Biochemist: The target is a predicted Zn-dependent hydrolase from Deinococcus, possibly a single domain of it.

Target sequence: MGAGRELPEDYADILGVCDRLRQAQLTNAQTRWGSCTAGGVIRLHWALARAPREVAAYVSLHEAAHLLELNHSPRYWAHVTCHMPDHARWRGWLREHGPGLGRL

Starting minibinder: SGEEELREMIREIRELIERGEIKEAKKLLKILVRKYLKYSKQSPRFNEFFSEIFELARELLQQ

Co-folded model of the target and the binder:
């Protein structure tokens, strides 16, 4: 089981920035699957629990990389690509299947 | 307290799963997620529930 490698805390650990992660929360926001505030609060949409583990991992990595780089700079993408070379596949999965995930 | 309420709901959901009452467990999961979302906006002391609730949702929704 690839347990523990799909949540923001896991990727903050992998990136060496656990001290910058103040809080991880679930969200039901309609416009995004995840977010990271400047204060170190990362949110994941709860419906990612219906998605493949790699999709949740992608969103977690995407947001945790903001603990290192606020902008989507080359450095930011270097972190994402280093730890998930196939991240575009899972972003594509969300584009295609995301609208069908999140009904409470 | 809100923490005790969430722990009780998690325990109830796990008992329902053990008994095979999956439809009822899913109904209670929806309520749990709603309460968690409300409480976590008000206080960081609900942070401890994040991973457990996500894990429970993954188990029940079988994704």
């Amino acid at each position: 089981m690839g347990a523990g490698r799909e949540l923001p805390e896991d990727y903050a650990d992998i990136l060496g920035v656990c001290d910058r992660l103040r809080q991880a929360q679930l969200t039901n926001a309609q416009t995004r699957w995840g977010s990271c505030t400047a204060g170190g609060v990362i949110r994941l949409h709860w419906a990612l629990a219906r998605a493949p583990r790699e999709v949740a991992a992608y969103v977690s990595l995407h947001e945790a990389a903001h603990l290192l780089e606020l902008n989507h700079s080359p450095r930011y993408w270097a972190h994402v690509t280093c730890h998930m070379p196939d991240h575009a596949r899972w972003r594509g999965w969300l584009r295609e299947h995301g609208p069908g995930l999140g009904r409470l | 307290s809100g923490e005790e309420e969430l722990r009780e709901m998690i325990r109830e959901i796990r008992e329902l799963i053990e008994r095979g009452e999956i439809k009822e467990a899913k109904k209670l999961l929806k309520i749990l997620v709603r309460k968690y979302l409300k409480y976590s906006k008000q206080s960081p002391r609900f942070n401890e529930f994040f991973s457990e609730i996500f894990e429970l949702a993954r188990e029940l929704l079988q994704q």

Structural biologist: Every structure and binding effect here is computed, not measured.

Biochemist: The first step swaps A57Y and Q63M into the binder. Ala57, in helix 3, grazes the target's Ala49, and Gln63 has no steady partner. How does this change affinity?

Structural biologist: It is predicted to lower it, so the starting design stays. Tyr57 meets the target's Trp46 and Ala49 and hydrogen-bonds to Arg50, while Met63 finds nothing. The binder's Val33 loses Trp46, so the ring may be crowding it out.

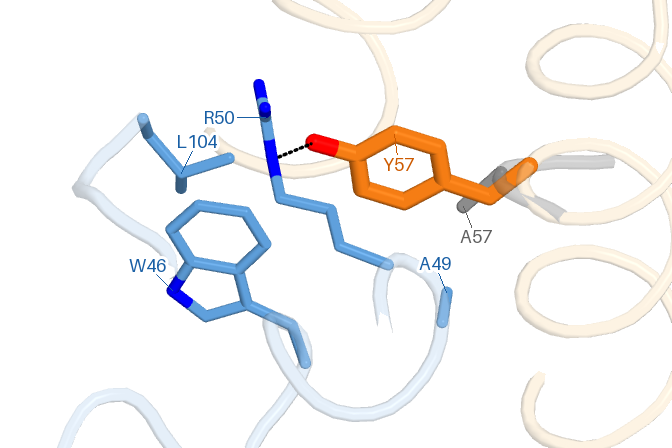
A57Y near the target's Trp46, Ala49, Arg50 and Leu104, with the old side chain gray, the new one orange and target residues blue. Each close-up shows one of several predicted models, with close polar atoms joined by dashes; the text counts only contacts that most of the models share.

Biochemist: Rate V33A with F54L as positive, negative or null. Val33, in helix 2, rests on the target's Trp46; Phe54, in helix 3, sits among its Glu6, Leu7, Leu26, Leu48 and Ala49.

Structural biologist: Strongly negative, most likely. No reliable bound structure emerges. Both swaps remove hydrophobic surface, and either could be responsible.

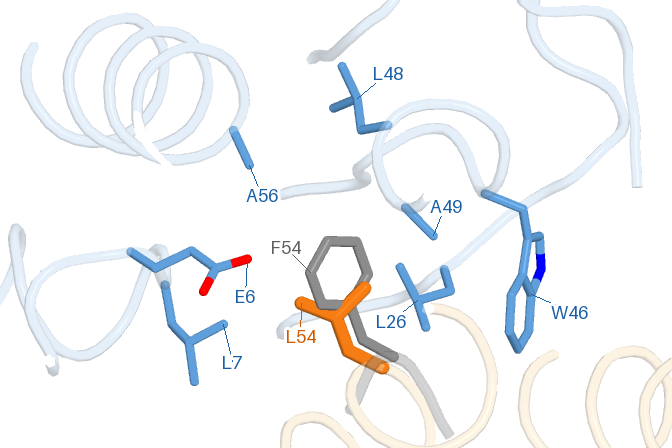
F54L with the target's Glu6, Leu7, Leu26, Leu48 and Ala49.

Biochemist: What happens if we go with Y36F and A57W? Tyr36, in helix 2, lies against the target's Leu26 and hydrogen-bonds to its backbone; Ala57 just reaches Ala49.

Structural biologist: Predicted binding gets weaker. Phe36, lacking the hydroxyl, loses that bond and only brushes the target's Ala24 and Gln25. Trp57 reaches Trp46, Ala49 and Leu104, but the binder's Val33 again loses Trp46. Both changes may cost something.

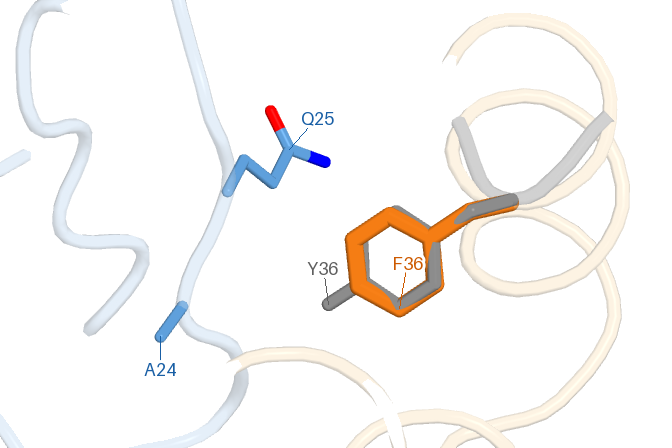
Y36F near the target's Ala24 and Gln25, with the old binder laid onto the new pose.

Biochemist: Say whether F50A with I53V hurts or helps, both in helix 3. Phe50 spreads across the target's Leu7, Pro8, Glu9, Ala24, Gln25, Leu26 and Leu44; Ile53 touches Leu26.

Structural biologist: It helps greatly in the prediction, and this becomes the best design so far. Ala50 keeps only the target's Gln25, Val53 retains Leu26, and the binder's Asn47 gains a hydrogen bond to Gln25. Perhaps less bulk lets the helix settle better, though neither swap can take sole credit.

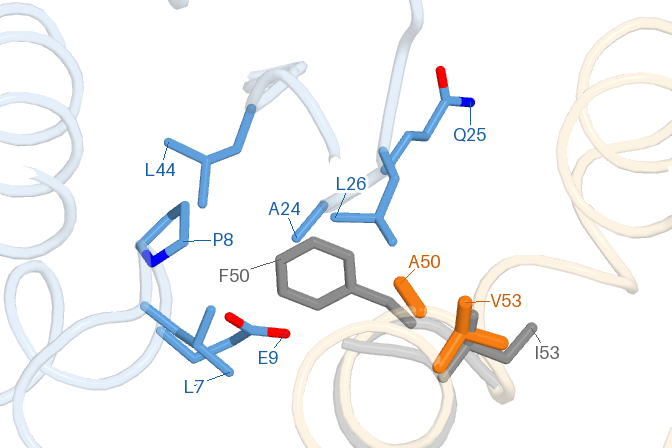
F50A and I53V with the target's Leu7, Glu9, Gln25, Leu26 and Leu44.

Biochemist: From there, is R34E with R58K harmful or helpful? Arg34, in helix 2, skims the target's Leu104. Arg58, in helix 3, forms a salt bridge with its Glu6, hydrogen-bonds to the backbone of Leu48, Ala49 and Ala51, and lies near Arg53.

Structural biologist: Harmful, by the computation. Glu34 has no steady contact. Lys58 keeps the salt bridge but loses all those backbone bonds, probably because one amine cannot replace a guanidinium group that donates in several directions.

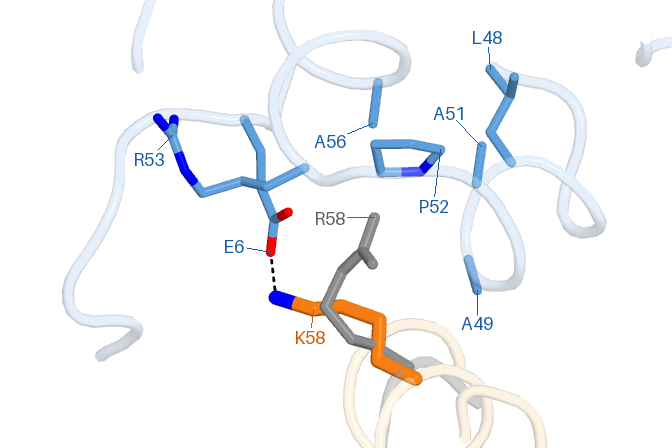
R58K with the target's Glu6, Leu48, Ala49, Ala51 and Arg53.

Biochemist: How does pairing Y36F with R58K change affinity? Tyr36 bonds to the target's Leu26 backbone, and Arg58 to its Glu6 and the backbone around Ala49.

Structural biologist: The predicted affinity drops. Phe36 still touches the target's Leu26 and Lys58 still pairs with Glu6, but neither bonds to the backbone. The binder's Asn47 also loses its bonds to the target's Gln23 and Gln25. Precise hydrogen bonding seems to matter here.

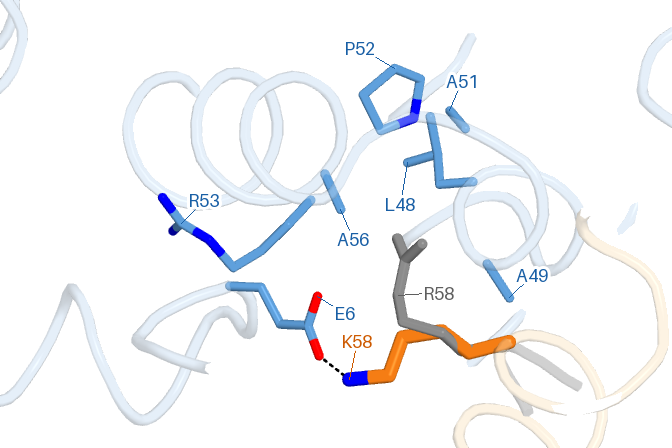
R58K beside the target's Glu6, Leu48, Ala49 and Ala51.

Biochemist: Rate A50V with F54W. Ala50 touches the target's Gln25, and Phe54 fills the pocket lined by its Leu7, Leu26, Leu44 and Leu48.

Structural biologist: Null, most likely, so neither is kept. Val50 adds the target's Leu26. Trp54 keeps the pocket, adds Trp46 and Ala56, and hydrogen-bonds to Glu6. A larger ring apparently fits, without an evident gain.

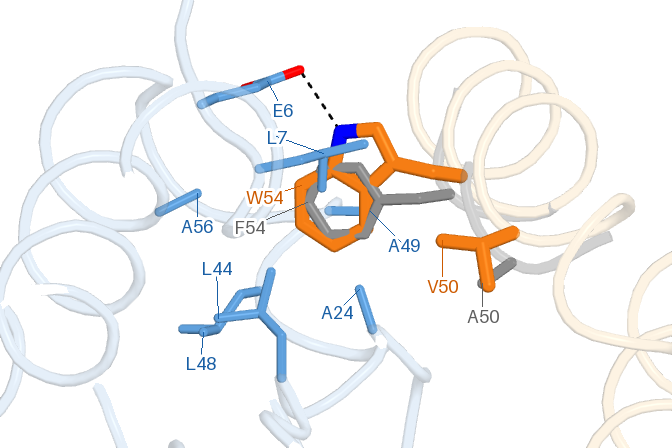
F54W and A50V with the target's Glu6, Leu7, Ala24, Leu44 and Leu48.

Biochemist: What happens with F54L and R58K? Phe54 occupies that pocket, and Arg58 holds the target's Glu6 and nearby backbone.

Structural biologist: Predicted binding gets much weaker, with no trustworthy placement of the binder. Giving up the ring and the guanidinium together plausibly loosens two neighboring anchors.

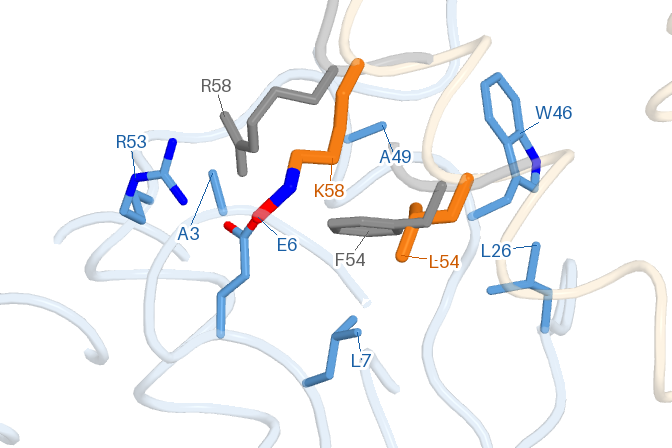
F54L and R58K near the target's Glu6, Leu7, Leu26, Ala49 and Arg53.

Biochemist: Say whether V33I with F54V hurts or helps. Val33 now touches the target's Trp46 and Leu104, and Phe54 is in its pocket.

Structural biologist: It is expected to hurt badly. Ile33 keeps both partners, but Val54 reaches only the target's Leu26. The largely vacated pocket is the likelier cause.

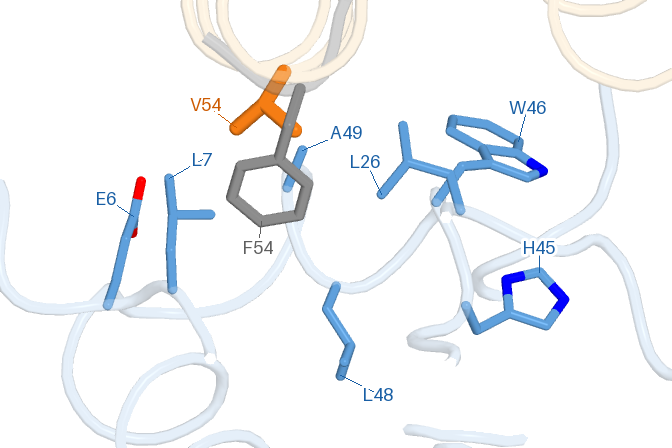
F54V with the target's Glu6, Leu7, Leu26, Leu48 and Ala49.

Biochemist: Is V33L with E59Q harmful or helpful? Val33 sits against the target's Trp46 and Leu104; Glu59, in helix 3, has no lasting contact.

Structural biologist: Helpful, as modelled, and both carry into the best design so far. Leu33 keeps the same partners and Gln59 has none. The binder's Leu37 gains the target's Leu26, and its Leu61 gains Trp46. Leucine may improve the hydrophobic fit, though removing a charge could also contribute.

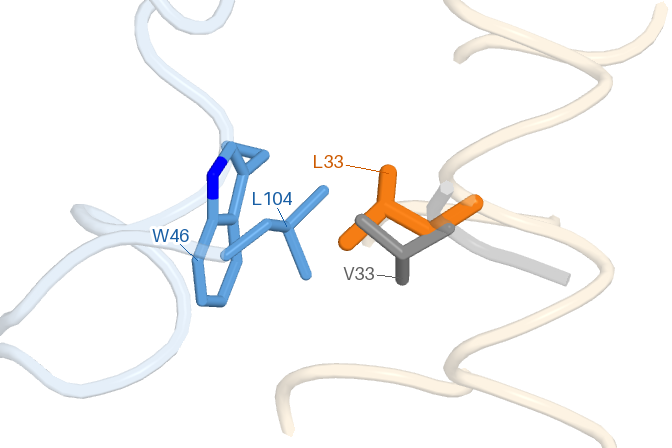
V33L with the target's Trp46 and Leu104.

Biochemist: How do R34A and E55K change affinity? Arg34 leans on the target's Leu104, and Glu55, in helix 3, is near its like-charged Glu6.

Structural biologist: They probably leave it unchanged, and are dropped. Ala34 hardly reaches the target's Leu104, and Lys55 grazes Leu7 without forming a salt bridge. Both positions seem peripheral.

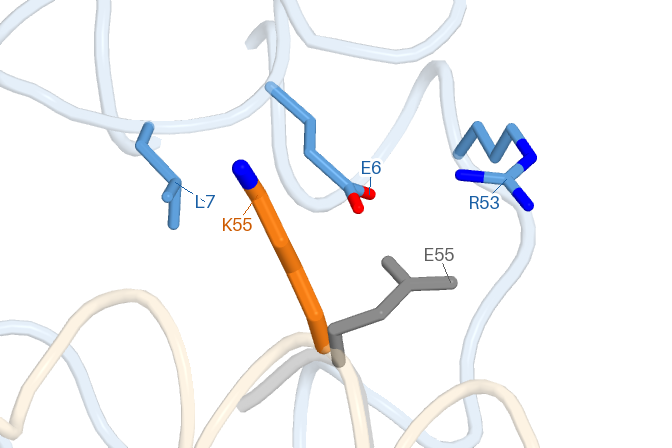
E55K near the target's Glu6, Leu7 and Arg53.

Biochemist: Rate R34I with E55D, again replacing the arginine on the target's Leu104 and the glutamate near its Glu6.

Structural biologist: Null in the prediction, so nothing is kept. Ile34 brushes the target's Leu104, and Asp55 remains near Glu6. Either charge appears acceptable at binder position 55.

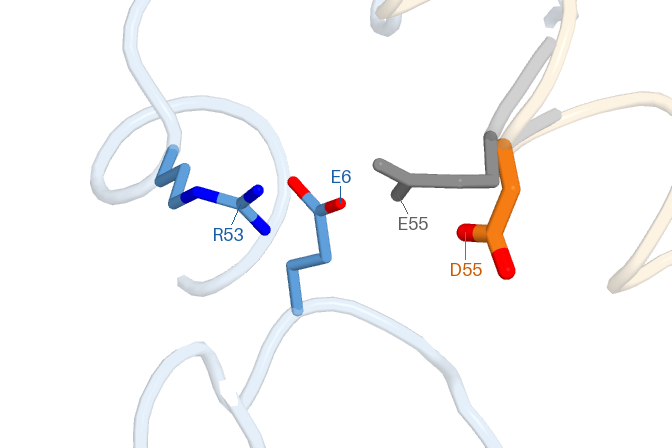
E55D near the target's Glu6 and Arg53.

Biochemist: What happens with F54L and L61T? Phe54 fills the pocket. Leu61, in the tail after helix 3, touches the target's Trp46 and Arg50, and bonds to Arg50 through its own backbone.

Structural biologist: Computed binding gets far weaker. Leu54 keeps only the target's Leu26 and Ala49, while Thr61 touches Arg50 but loses the bond and Trp46. Leucine at 54 has accompanied a large loss with three different partner swaps, which points to the missing ring.

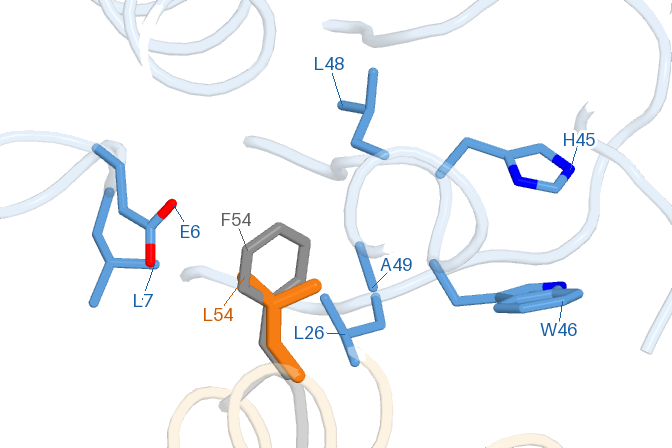
F54L among the target's Glu6, Leu7, Leu26, Leu48 and Ala49.

Biochemist: Say whether Y36I with A50I hurts or helps. Tyr36 bonds to the target's Leu26 backbone; Ala50 lightly meets its Ala24, Gln25 and Leu26.

Structural biologist: It is predicted to hurt. Ile36 loses the bond and most of its contact. Ile50 presses on the target's Gln25 and Leu26, while the binder's Val53 and Phe54 lose Leu26. Bulk at 50 may prop the helix away.

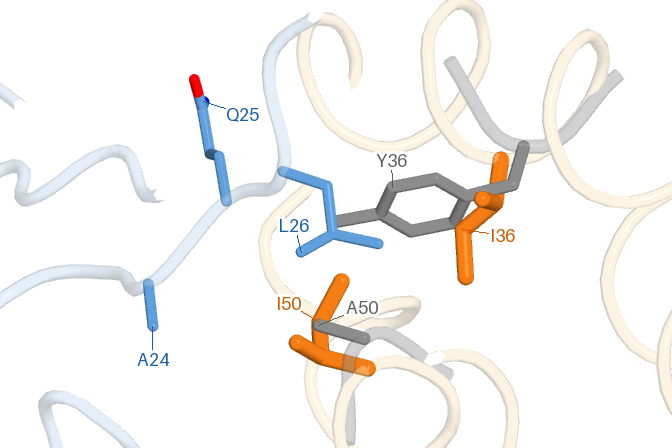
A50I and Y36I with the target's Ala24, Gln25 and Leu26.

Biochemist: Is S51R with A57I harmful or helpful? Ser51, in helix 3, grazes the target's Leu7, and Ala57 its Ala49.

Structural biologist: Helpful, according to the prediction, and both join the best design so far. Arg51 lies along the target's Leu7 and forms salt bridges with Glu9 and Asp10. Ile57 meets Trp46, Ala49 and Arg50. Unlike the earlier rings, it seems to fill this space without pushing binder residue 33 off Trp46. Either swap could supply the gain.

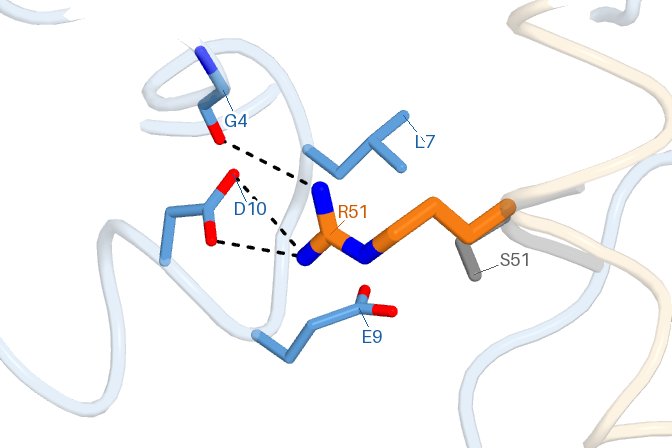
S51R with the target's Leu7, Glu9 and Asp10.

Biochemist: How do S40L and V53A change affinity? Ser40, in helix 2, skims the target's Gln25 and Leu26, and Val53 rests on Leu26.

Structural biologist: The expected affinity falls sharply. Leu40 and Ala53 each make only slight contact with the target's Leu26. Alanine may be too small to cover it, or leucine awkward at 40; the contacts don't fully explain so large a loss.

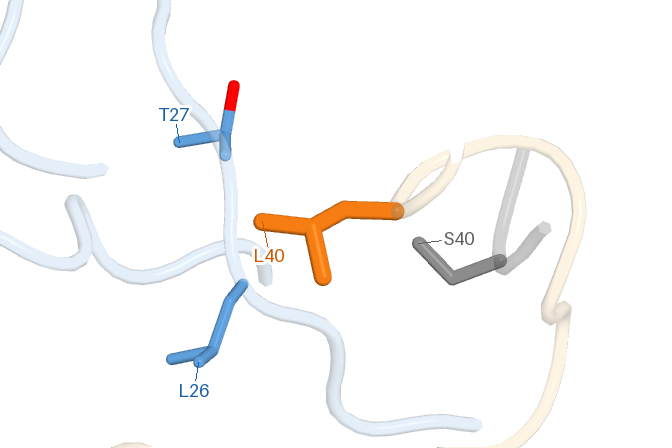
S40L near the target's Leu26 and Thr27.

Biochemist: Rate K30F with L37K, both in helix 2. Lys30 touches the target's Leu104, and Leu37 its Thr27.

Structural biologist: Negative, most likely. Phe30 keeps the target's Leu104, while Lys37 trades Thr27 for Trp46 and a hydrogen bond to Asn28. The binder's Arg58 loses its bond to the target's Leu48. A charge beside hydrophobic Trp46 may be costly, but the cause is uncertain.

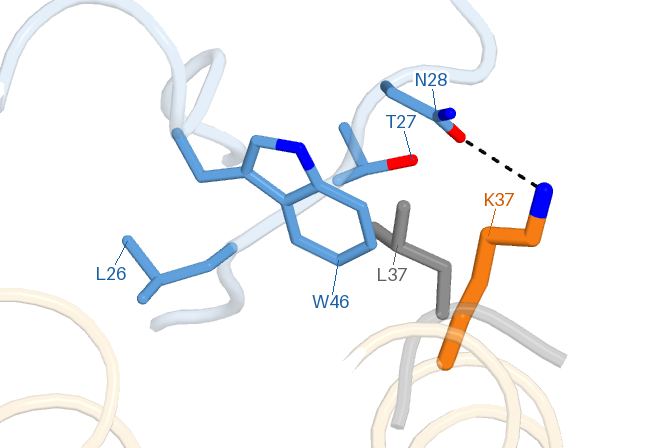
L37K with the target's Leu26, Thr27, Asn28 and Trp46.

Biochemist: What happens with K30I and F54H? Lys30 lies on the target's Leu104, and Phe54 fills the pocket, now reaching Ala56 too.

Structural biologist: Nothing really; predicted binding is roughly unchanged, and neither is kept. Ile30 retains the target's Leu104. His54 touches Leu7 and Ala49 and hydrogen-bonds to Glu6. Its flat ring and that bond may make up for the lost hydrophobic contact.

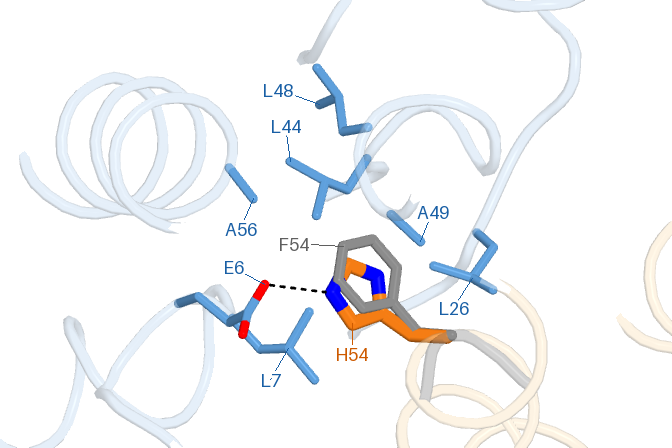
F54H with the target's Glu6, Leu7, Leu26 and Ala49.

Biochemist: Say whether P44V with R51E hurts or helps. Pro44, early in helix 3, brushes the target's Gln23; Arg51 touches its Leu7 and pairs with Glu9 and Asp10.

Structural biologist: It hurts, in the model. Val44 sits more firmly against the target's Gln23, and Glu51 keeps Leu7, but both salt bridges vanish. Facing an acidic patch with another acid is the likely penalty.

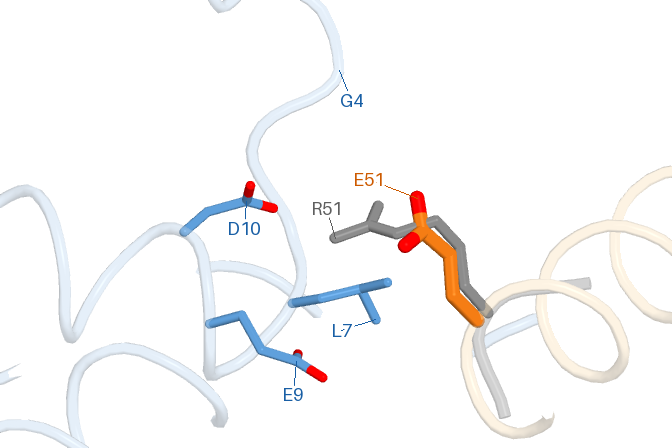
R51E with the target's Leu7, Glu9 and Asp10.

Biochemist: Which design is best overall?

Structural biologist: The one carrying V33L, F50A, S51R, I53V, A57I and E59Q. It is predicted to bind far better than the start, with a confidently modelled interface.

Its sequence: SGEEELREMIREIRELIERGEIKEAKKLLKILLRKYLKYSKQSPRFNEFAREVFELIRQLLQQ

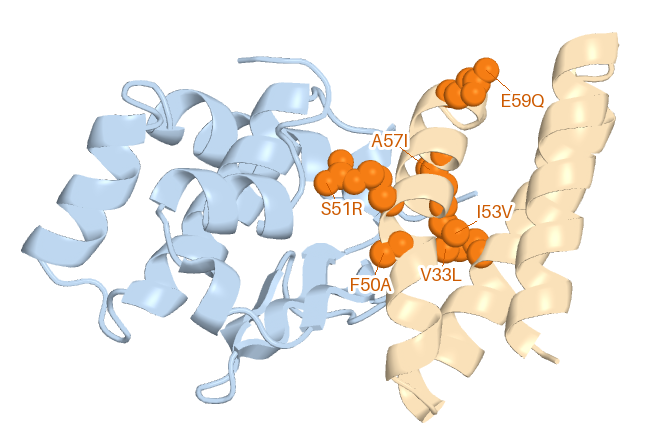
The final complex, with the target pale blue, the binder pale orange and side chains that differ from the start as orange spheres.

Biochemist: What does this target want from a binder?

Structural biologist: The predictions favor an aromatic ring at binder position 54, in the pocket around the target's Leu7, Leu26, Leu44 and Leu48. Phenylalanine serves, and tryptophan and histidine appear tolerated. They favor arginine at 58 for the target's Glu6 and the backbone around Ala49, and arginine at 51 for its Glu9 and Asp10. The binder's Tyr36 and Asn47 supply hydrogen bonds to the target's Gln23-to-Leu26 strand.

Around these, moderate hydrophobic side chains fare best: Leu33 and Ile57 against the target's Trp46, Val53 on its Leu26, Leu37 on its Thr27 and Leu61 by its Leu104. Position 50 does best small, while 34 and 55 seem permissive.

Since every swap came paired, individual preferences are inferences. Still, the predictions argue against leucine or valine at 54, lysine at 58 or 37, an acid at 51, large rings at 50 or 57, losing the hydroxyl at 36, and combining alanine at 53 with leucine at 40.